How can a small protein grip a surface that is both charged and greasy? This site on uroporphyrinogen-III synthase from Gammaproteobacteria sets aspartates, which are costly to strip of water, beside a loop bearing tryptophan and proline, whose rings gain from being covered.

Target sequence: MSHFLEGLQVLTTRPEQQATRLVAPLQKAGIEVTNIPLLAIQPLTLTPQERQGLLDLDHFQKVVVISPSAAQLLLEKLDDYWPQWPVGVDWFTVGAGTASLLEQAGLSVQFPASGDKSEDLLQLPALQELSGEKLLLVKGQGGRPLLEATLVSRGAQVRVLELYTRVRPRLNQQQLQALNSDVYQAVVITSGEALQQYIEFTEEVDKKRPLLLPSYRLEKQARELGFTRAINTGGAGADAILAGLKSLDPGCHPS

Starting design, a 65-residue minibinder: QRKKRRAEKWLAYFRRMARHRGPKVGEAVERRVQRIEAGDPESLTEAEFAAKYERVMREAEEEAQ

Predicted complex (target, then binder):
């Protein structure tokens, strides 16, 4: 446990539904964490066609779930209809975090060994030849069309199930005051949308304060927006964020 | 109340899966579901429902042949 981390004040910006998995490990390390969600997850009401797709889960050969929010909402919806999982359905997720949610519900799940993007998922051997297969794709509203288009091009009959949308957060006055506070030694931003919301909700952004981001693309984007201490953590999980925070220690150098 | 919800969910599932197999299987499963409902379905565990499902579906398919 790093003494530098004890008492460190860190702002995180995850949606409330996803915050605990980052916040709890940081707090265990002694960090004082304030989470102000910069995106909100809004569940969608199922259309009759979408509801029928859930009732017909056993008609699909494959189910692909591409976010933790999609997995959580899917399990909630299926709980009314499926007291046991159908035999012969193969389950896939974009990464280990989403897979863990499904595994806790008793599913066996395939996911990329590294990475957590659609491109990584599409490299799985089981997803290369999909002729004659009916596939349920479970996601949030919107997003890049690459995954669906690629699966169709590989022969799948894809049915899309959109369980939520991403909306601007509704921040109360206390949350806005906390977001605009200058007490934090570091800010953690885990998506481009969260970065844009951070700038929009903050009257004058301190661009000299350490800003932790999970990828080279987001680090570059932050630098283009004028952030002088953007730090690429190499991942959005708690371990990657902890390593990034440890790197802020003036007496600690990369091993 | 949790036991009631579990029983209702399982028995609706029996009926739904039977409908996928045609009207003769559906009728045979319905008779078996009604016997379960007449007993004490709230006393059944998840494992007991799963075992009954296997037996009910197998017997209904054999009867419908």
């Amino acid at each position: 446990m790093s003494h530098f981390l004890e008492g460190l004040q860190v702002l995180t910006t995850r949606p409330e539904q996803q915050a605990t998995r980052l916040v709890a490990p940081l707090q265990k390390a002694g960090i004082e964490v304030t989470n102000i969600p910069l995106l909100a997850i809004q569940p969608l009401t199922l259309t009759p066609q979408e509801r029928q797709g859930l009732l017909d889960l056993d008609h699909f050969q494959k189910v692909v779930v591409i976010s933790p929010s999609a997995a959580q909402l899917l399990l909630e919806k299926l709980d009314d209809y499926w007291p046991q999982w159908p035999v012969g359905v193969d389950w896939f997720t974009v990464g280990a975090g989403t897979a863990s949610l499904l595994e806790q519900a008793g599913l066996s799940v395939q996911f990329p060994a590294s990475g957590d993007k659609s491109e990584d998922l599409l490299q799985l051997p089981a997803l290369q030849e999909l002729s004659g297969e009916k596939l349920l794709l479970v996601k949030g509203q919107g997003g890049r069309p690459l995954l669906e288009a690629t699966l169709v091009s590989r022969g799948a009959q894809v049915r899309v199930l959109e369980l939520y949308t991403r909306v601007r957060p509704r921040l109360n006055q206390q949350q806005l005051q906390a977001l605009n506070s200058d007490v934090y030694q570091a800010v953690v931003i885990t998506s481009g949308e969260a970065l844009q919301q951070y700038i929009e909700f903050t009257e004058e952004v301190d661009k000299k304060r350490p800003l932790l981001l999970p990828s080279y693309r987001l680090e570059k984007q932050a630098r283009e927006l004028g952030f002088t201490r953007a730090i690429n953590t190499g991942g959005a999980g708690a371990d990657a964020i902890l390593a990034g925070l440890k790197s802020l220690d003036p007496g600690c150098h990369p091993s | 109340q949790r036991k009631k919800r579990r029983a209702e969910k399982w028995l609706a599932y029996f009926r739904r899966m039977a409908r996928h197999r045609g009207p003769k299987v559906g009728e045979a499963v319905e008779r078996r579901v009604q016997r379960i409902e007449a007993g004490d379905p709230e006393s059944l565990t998840e494992a007991e429902f799963a075992a009954k499902y296997e037996r009910v579906m197998r017997e209904a398919e054999e009867e419908a042949q």

All structures and binding changes here are computational predictions, not observations. Each variant is made from the running best, initially the starting design, and compared with it. Replacements are always in the binder.

Problem: What follows from K9E and R16V, both in helix 1?

Solution: Predicted binding is far weaker. K9 forms a salt bridge with target D79, hydrogen-bonds to its backbone and lies against D80 and P83. Binder R16 rests on target L55 and Y81 and hydrogen-bonds to the Y81 backbone. The variant has no reliable pose, but glutamate plausibly repels the aspartates, and valine's side chain cannot donate a hydrogen bond.

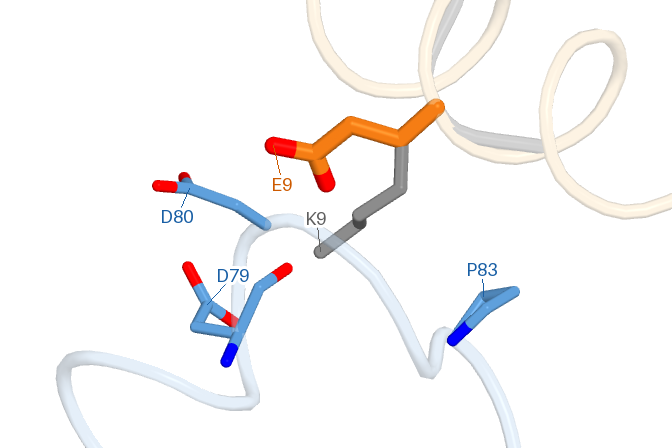
K9E laid onto the earlier pose, with the old side chain gray, the new one orange, and target D79, D80 and P83 blue. Each close-up shows one of several predicted models, with close polar atoms joined by dashes; a bond that most other predictions lack is treated as absent in the text.

Problem: How does the binder fare with W10V and R16F in the same helix?

Solution: The pair is predicted to impair binding severely. W10 covers target P83 and Q84 with a broad ring that valine cannot match, while phenylalanine lacks the charge and hydrogen-bond donors of R16. Either loss could explain why no convincing complex emerges.

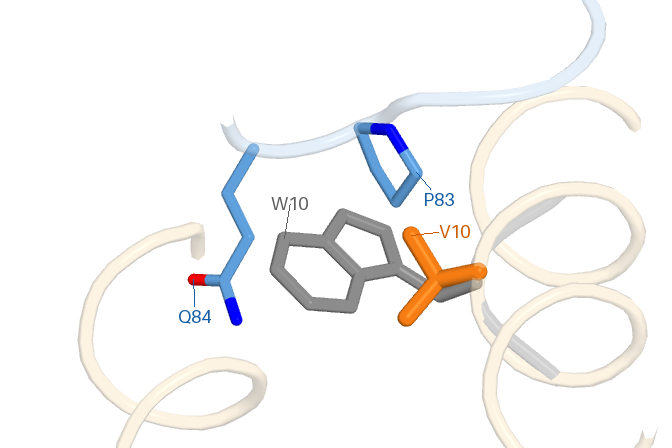
W10V overlaid on the earlier pose beside target P83 and Q84.

Problem: What happens when K9M accompanies Y53F in helix 3?

Solution: Predicted binding is much weaker, and the pose is uncertain. Methionine resembles lysine in length but offers target D79 no positive charge. Binder Y53 only grazes target Q84, making K9M the likelier cause, though it is not tested alone.

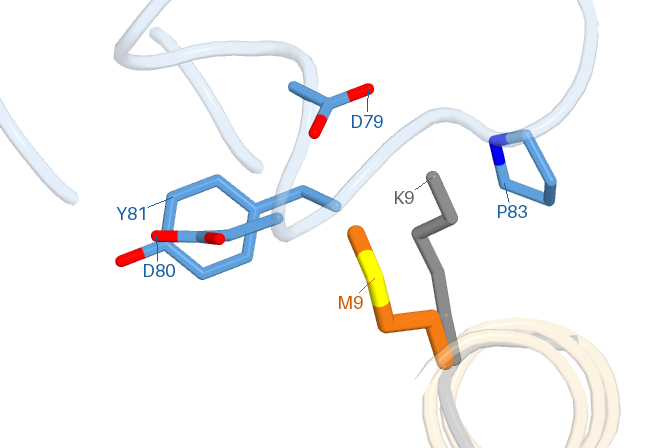
K9M placed on the earlier pose near target D79, D80, Y81 and P83.

Problem: What do Q1N, at the binder's tip, and M17Q, in helix 1, do?

Solution: They are predicted to impair binding. Neither residue at position 1 keeps a target contact. M17 lies against target W82, whereas glutamine only brushes W82 and D58, suggesting that a polar amide covers the ring poorly. Binder R5 also loses its salt bridges to target D79 and D80.

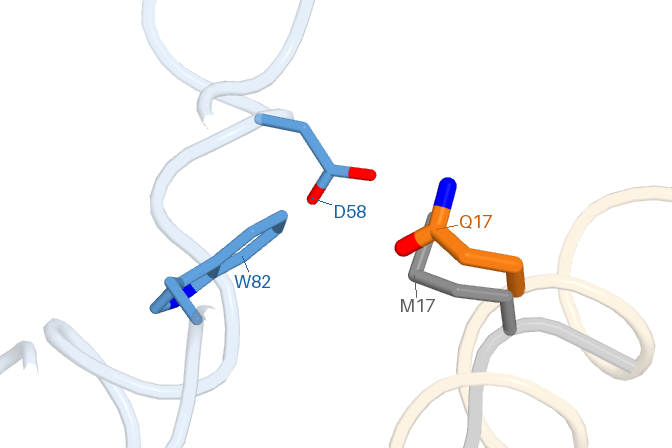
M17Q with target D58 and W82.

Problem: How does Y13A in helix 1 combine with Y53F?

Solution: The result is far weaker predicted binding, with no dependable pose. Y13 spreads across target W82, P83 and Q84, and alanine would probably leave that loop uncovered. Losing the hydroxyl of binder Y53 may also contribute.

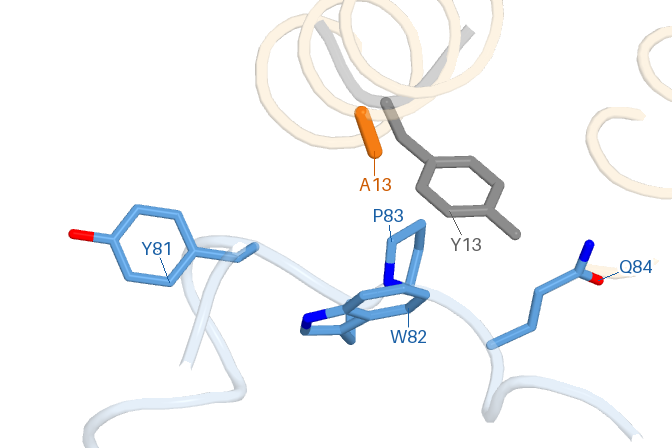
Y13A superimposed on the earlier pose with target Y81, W82, P83 and Q84.

Problem: What is the effect of H20R in helix 1 with E27D in helix 2?

Solution: Predicted binding is stronger, and both replacements enter the running best. H20 merely skims target D56, D58 and H59. Arginine forms salt bridges with D56 and D58 and hydrogen-bonds to the backbone of target L55. Its reach and charge probably explain the gain, since binder position 27 has no lasting target contact, but the replacements are not separated.

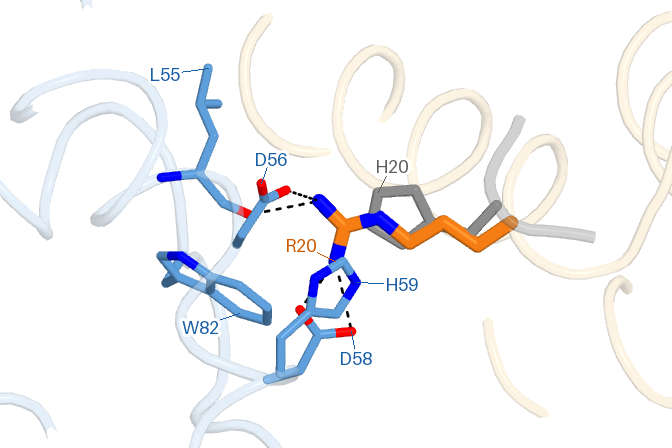
H20R among target L55, D56, D58, H59 and W82.

Problem: What comes of R5N, in the opening loop, together with K9R?

Solution: Predicted binding is essentially unchanged, so neither is kept. N5 gives up the salt bridge from R5 to target D80. R9 loses lysine's salt bridge to target D79 but keeps the backbone hydrogen bond and lies against D79 and P83. Binder R20 trades its hydrogen bond to the target L55 backbone for one to H59, while binder R16 picks up that backbone. These shifts may offset the losses.

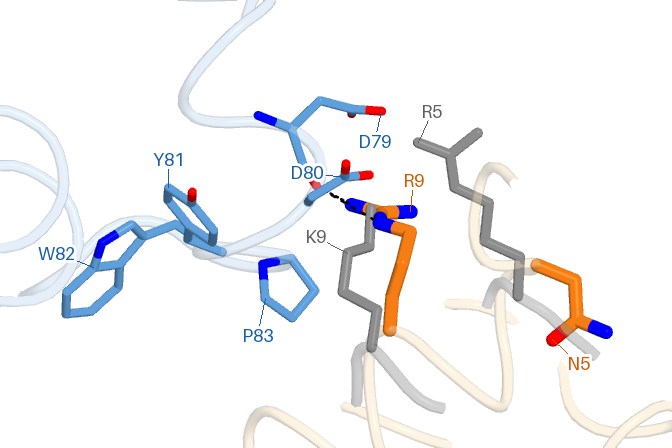
K9R and R5N with target D79, D80, Y81, W82 and P83.

Problem: What if helix 1 carries both Y13A and R16L?

Solution: Binding is predicted to be much weaker, and the binder cannot be placed reliably. Alanine removes the ring covering target W82, P83 and Q84. Leucine is suitably nonpolar for target L55, but cannot reproduce arginine's hydrogen bond to the Y81 backbone. Both losses may count.

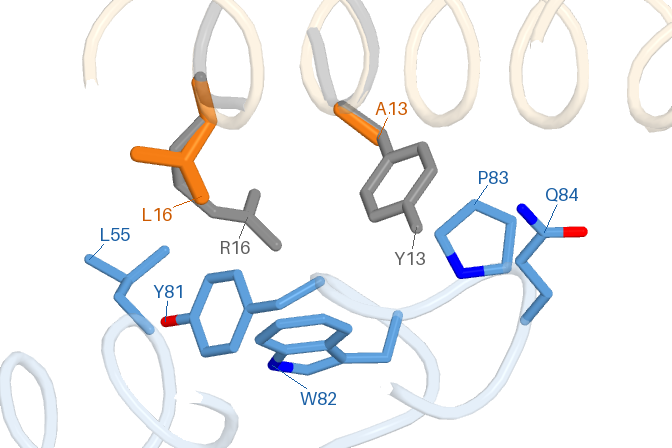
Y13A and R16L on the earlier pose, with target L55, Y81, W82, P83 and Q84.

Problem: How do R16Y and, in helix 3, A50Y affect the design?

Solution: They are predicted to impair binding greatly, leaving no trustworthy pose. Tyrosine can donate a hydrogen bond, but its rigid ring may not follow the path of R16 to the target Y81 backbone. Binder A50 lightly touches target Q84, where extra bulk could cause crowding.

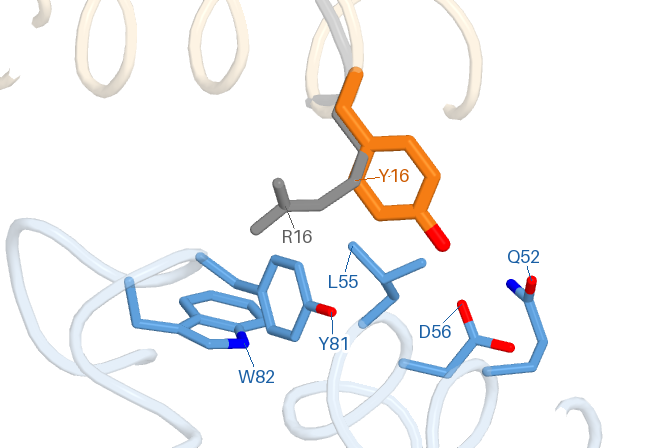
R16Y laid onto the earlier pose near target Q52, L55, D56, Y81 and W82.

Problem: What about R16E and A50E at those same positions?

Solution: Predicted binding is far weaker, with the pose unresolved. Glutamate cannot donate the hydrogen bond that R16 gives target Y81, and A50E puts another carboxylate near target Q84. Repulsion from this acidic site is a reasonable inference.

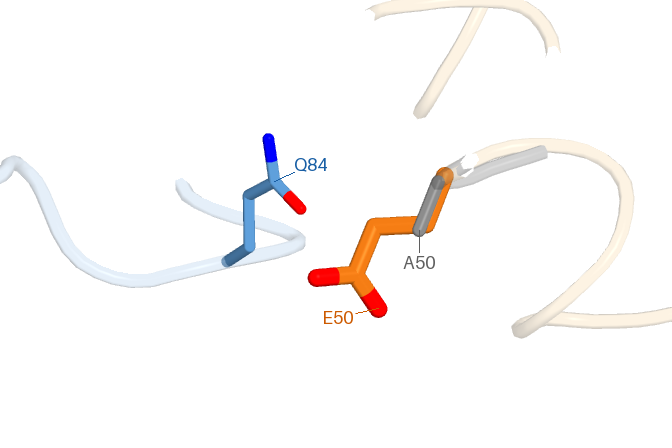
A50E overlaid on the earlier pose next to target Q84.

Problem: How does the binder respond to K9H with R16I?

Solution: A large impairment of binding is predicted, and no clear pose emerges. Histidine is shorter than lysine and mostly neutral, so it probably pairs poorly with target D79. Branched isoleucine lacks both arginine's reach along target L55 and Y81 and its polar tip.

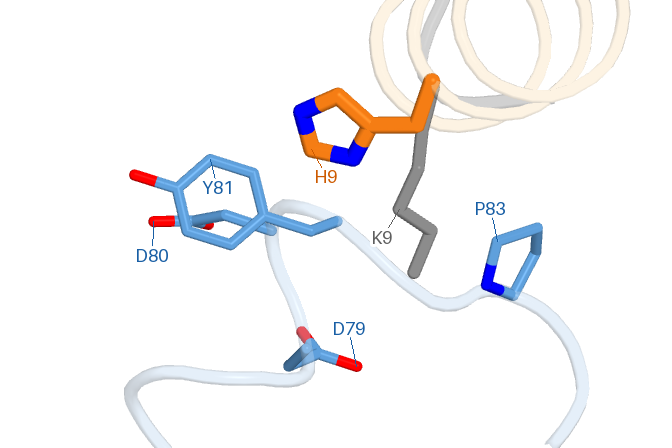
K9H on the earlier pose beside target D79, D80, Y81 and P83.

Problem: What does M17Q do alongside E54D in helix 3?

Solution: Predicted binding becomes much weaker. Methionine's packing against target W82 again gives way to glancing contact with W82 and D58, while binder position 54 holds no steady contact before or after. Both M17Q variants thus point toward a nonpolar side chain here, although the contacts do not explain the larger penalty this time.

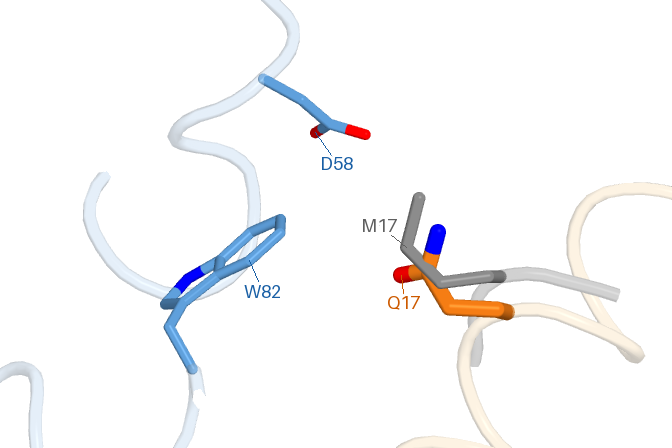
M17Q beside target D58 and W82.

Problem: What results from the reversion R20H combined with A50Q?

Solution: The combination is predicted to impair binding sharply. H20 hydrogen-bonds to target D58 and H59 and leans on H59, and binder Q50 gains a hydrogen bond to target Q84. Gone, however, are arginine's salt bridges to target D56 and D58 and its bond to the L55 backbone. Neutral hydrogen bonds appear to be a poor substitute for charge pairing here.

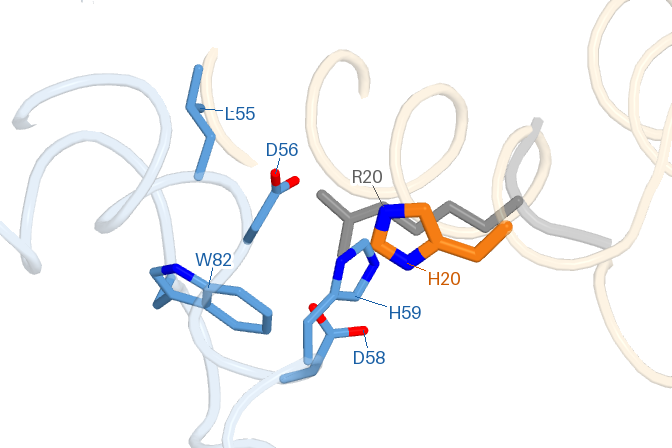
R20H with target L55, D56, D58, H59 and W82.

Problem: Where do K9I and R20Q, toward opposite ends of helix 1, leave the design?

Solution: Its predicted binding is far weaker, without a credible pose. The variant removes the positive charges that pair with target D79 at one end and D56 and D58 at the other, plausibly loosening the helix at both acidic patches.

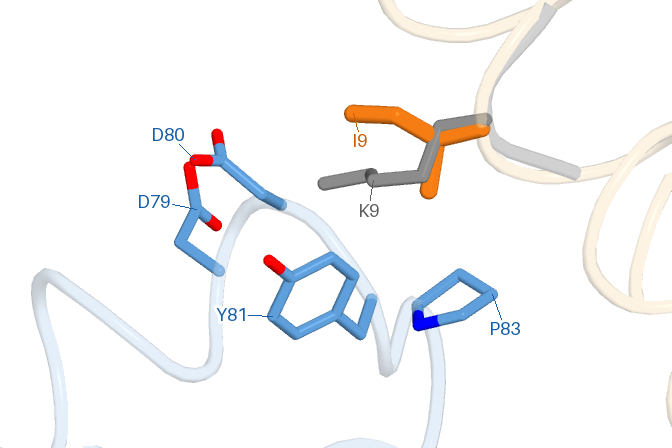
K9I superimposed on the earlier pose near target D79, D80, Y81 and P83.

Problem: How does K9Y perform with A50Q?

Solution: Much weaker binding is predicted, and the binder's placement is uncertain. Tyrosine cannot replace lysine's charge beside target D79 and D80. Whether Q50 still reaches target Q84 is unknown, and since both variants carrying it fare badly, it may share the blame.

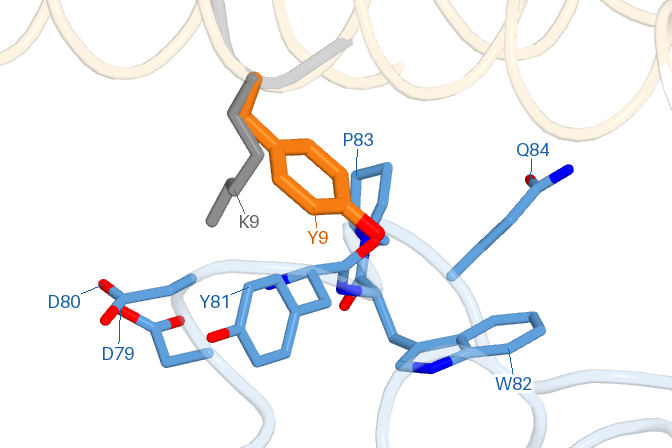
K9Y placed on the earlier pose with target D79, D80, Y81, W82, P83 and Q84.

Problem: What changes with Y13F and, in helix 2, R32F?

Solution: Predicted binding is weaker. F13 covers target W82, P83 and Q84 as tyrosine does, and binder position 32 has no persistent target contact in either form, so the contacts give no explanation. The missing hydroxyl or the reduced positive charge could matter.

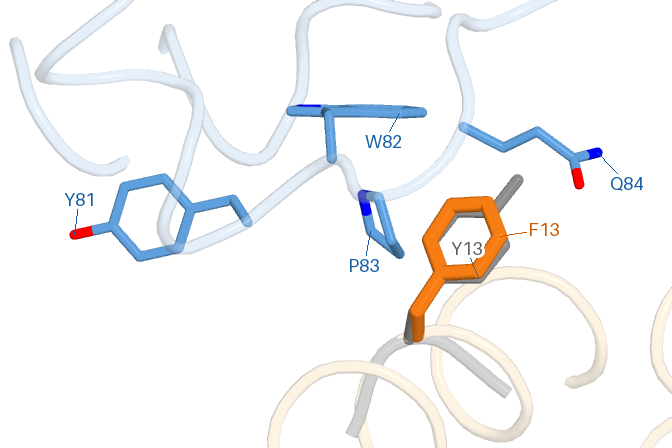
Y13F against target Y81, W82, P83 and Q84.

Problem: What is the outcome of R5T in the opening loop with A18G in helix 1?

Solution: The pair is predicted to improve binding and joins the running best. T5 drops the salt bridge from R5 to target D80, and binder position 18 makes no steady contact either way. Binder K9 now pairs with target D80 as well as D79, while losing its backbone hydrogen bond to D79 and its packing against P83. Binder R20 adds a hydrogen bond to target H59. A small resettling of the helix could explain the gain, but neither replacement can be credited alone.

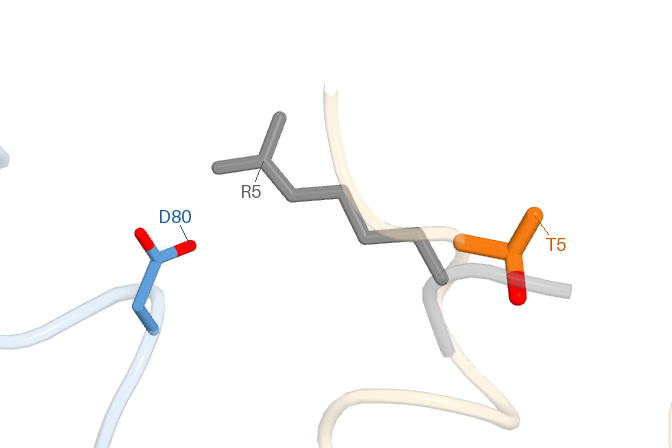
R5T near target D80.

This variant is the best overall. It carries R5T, A18G, H20R and E27D, its modelled interface is confident, and its predicted binding is far stronger than that of the starting design.

Final sequence: QRKKTRAEKWLAYFRRMGRRRGPKVGDAVERRVQRIEAGDPESLTEAEFAAKYERVMREAEEEAQ

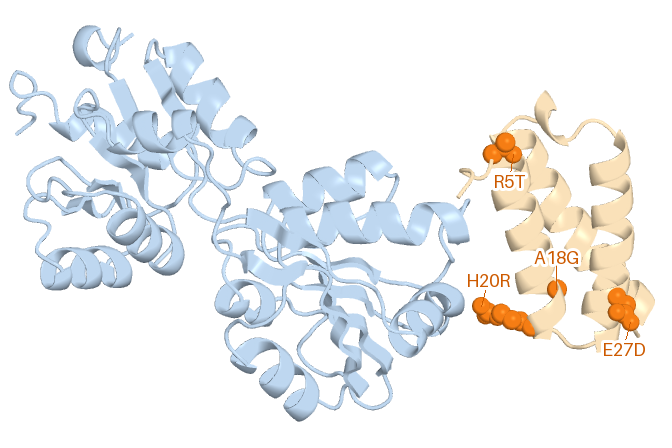
The whole final complex, with the target pale blue, the binder pale orange and the side chains that differ from the start as orange spheres.

Against this target, the predictions favor a helix with a nonpolar middle flanked by long, positive side chains. At binder position 20, they prefer arginine, which reaches target D56 and D58. At position 9, lysine faces target D79 and D80, and arginine appears tolerated. Between them, binder W10 and Y13 lay aromatic rings over the target's W82–Q84 loop, and M17 adds nonpolar cover for W82. Binder R16 combines packing against target L55 and Y81 with a backbone hydrogen bond, and every variant lacking it has far weaker predicted binding. The salt bridges from binder R5, by contrast, appear dispensable.

Because the replacements come in pairs, these assignments remain inferences. With that caution, the predictions favor keeping R16 and avoiding neutral or acidic residues at position 9, histidine or glutamine at 20, small side chains at 10 and 13, and a polar amide at 17. They give no support to enlarging A50, even when doing so adds a hydrogen bond.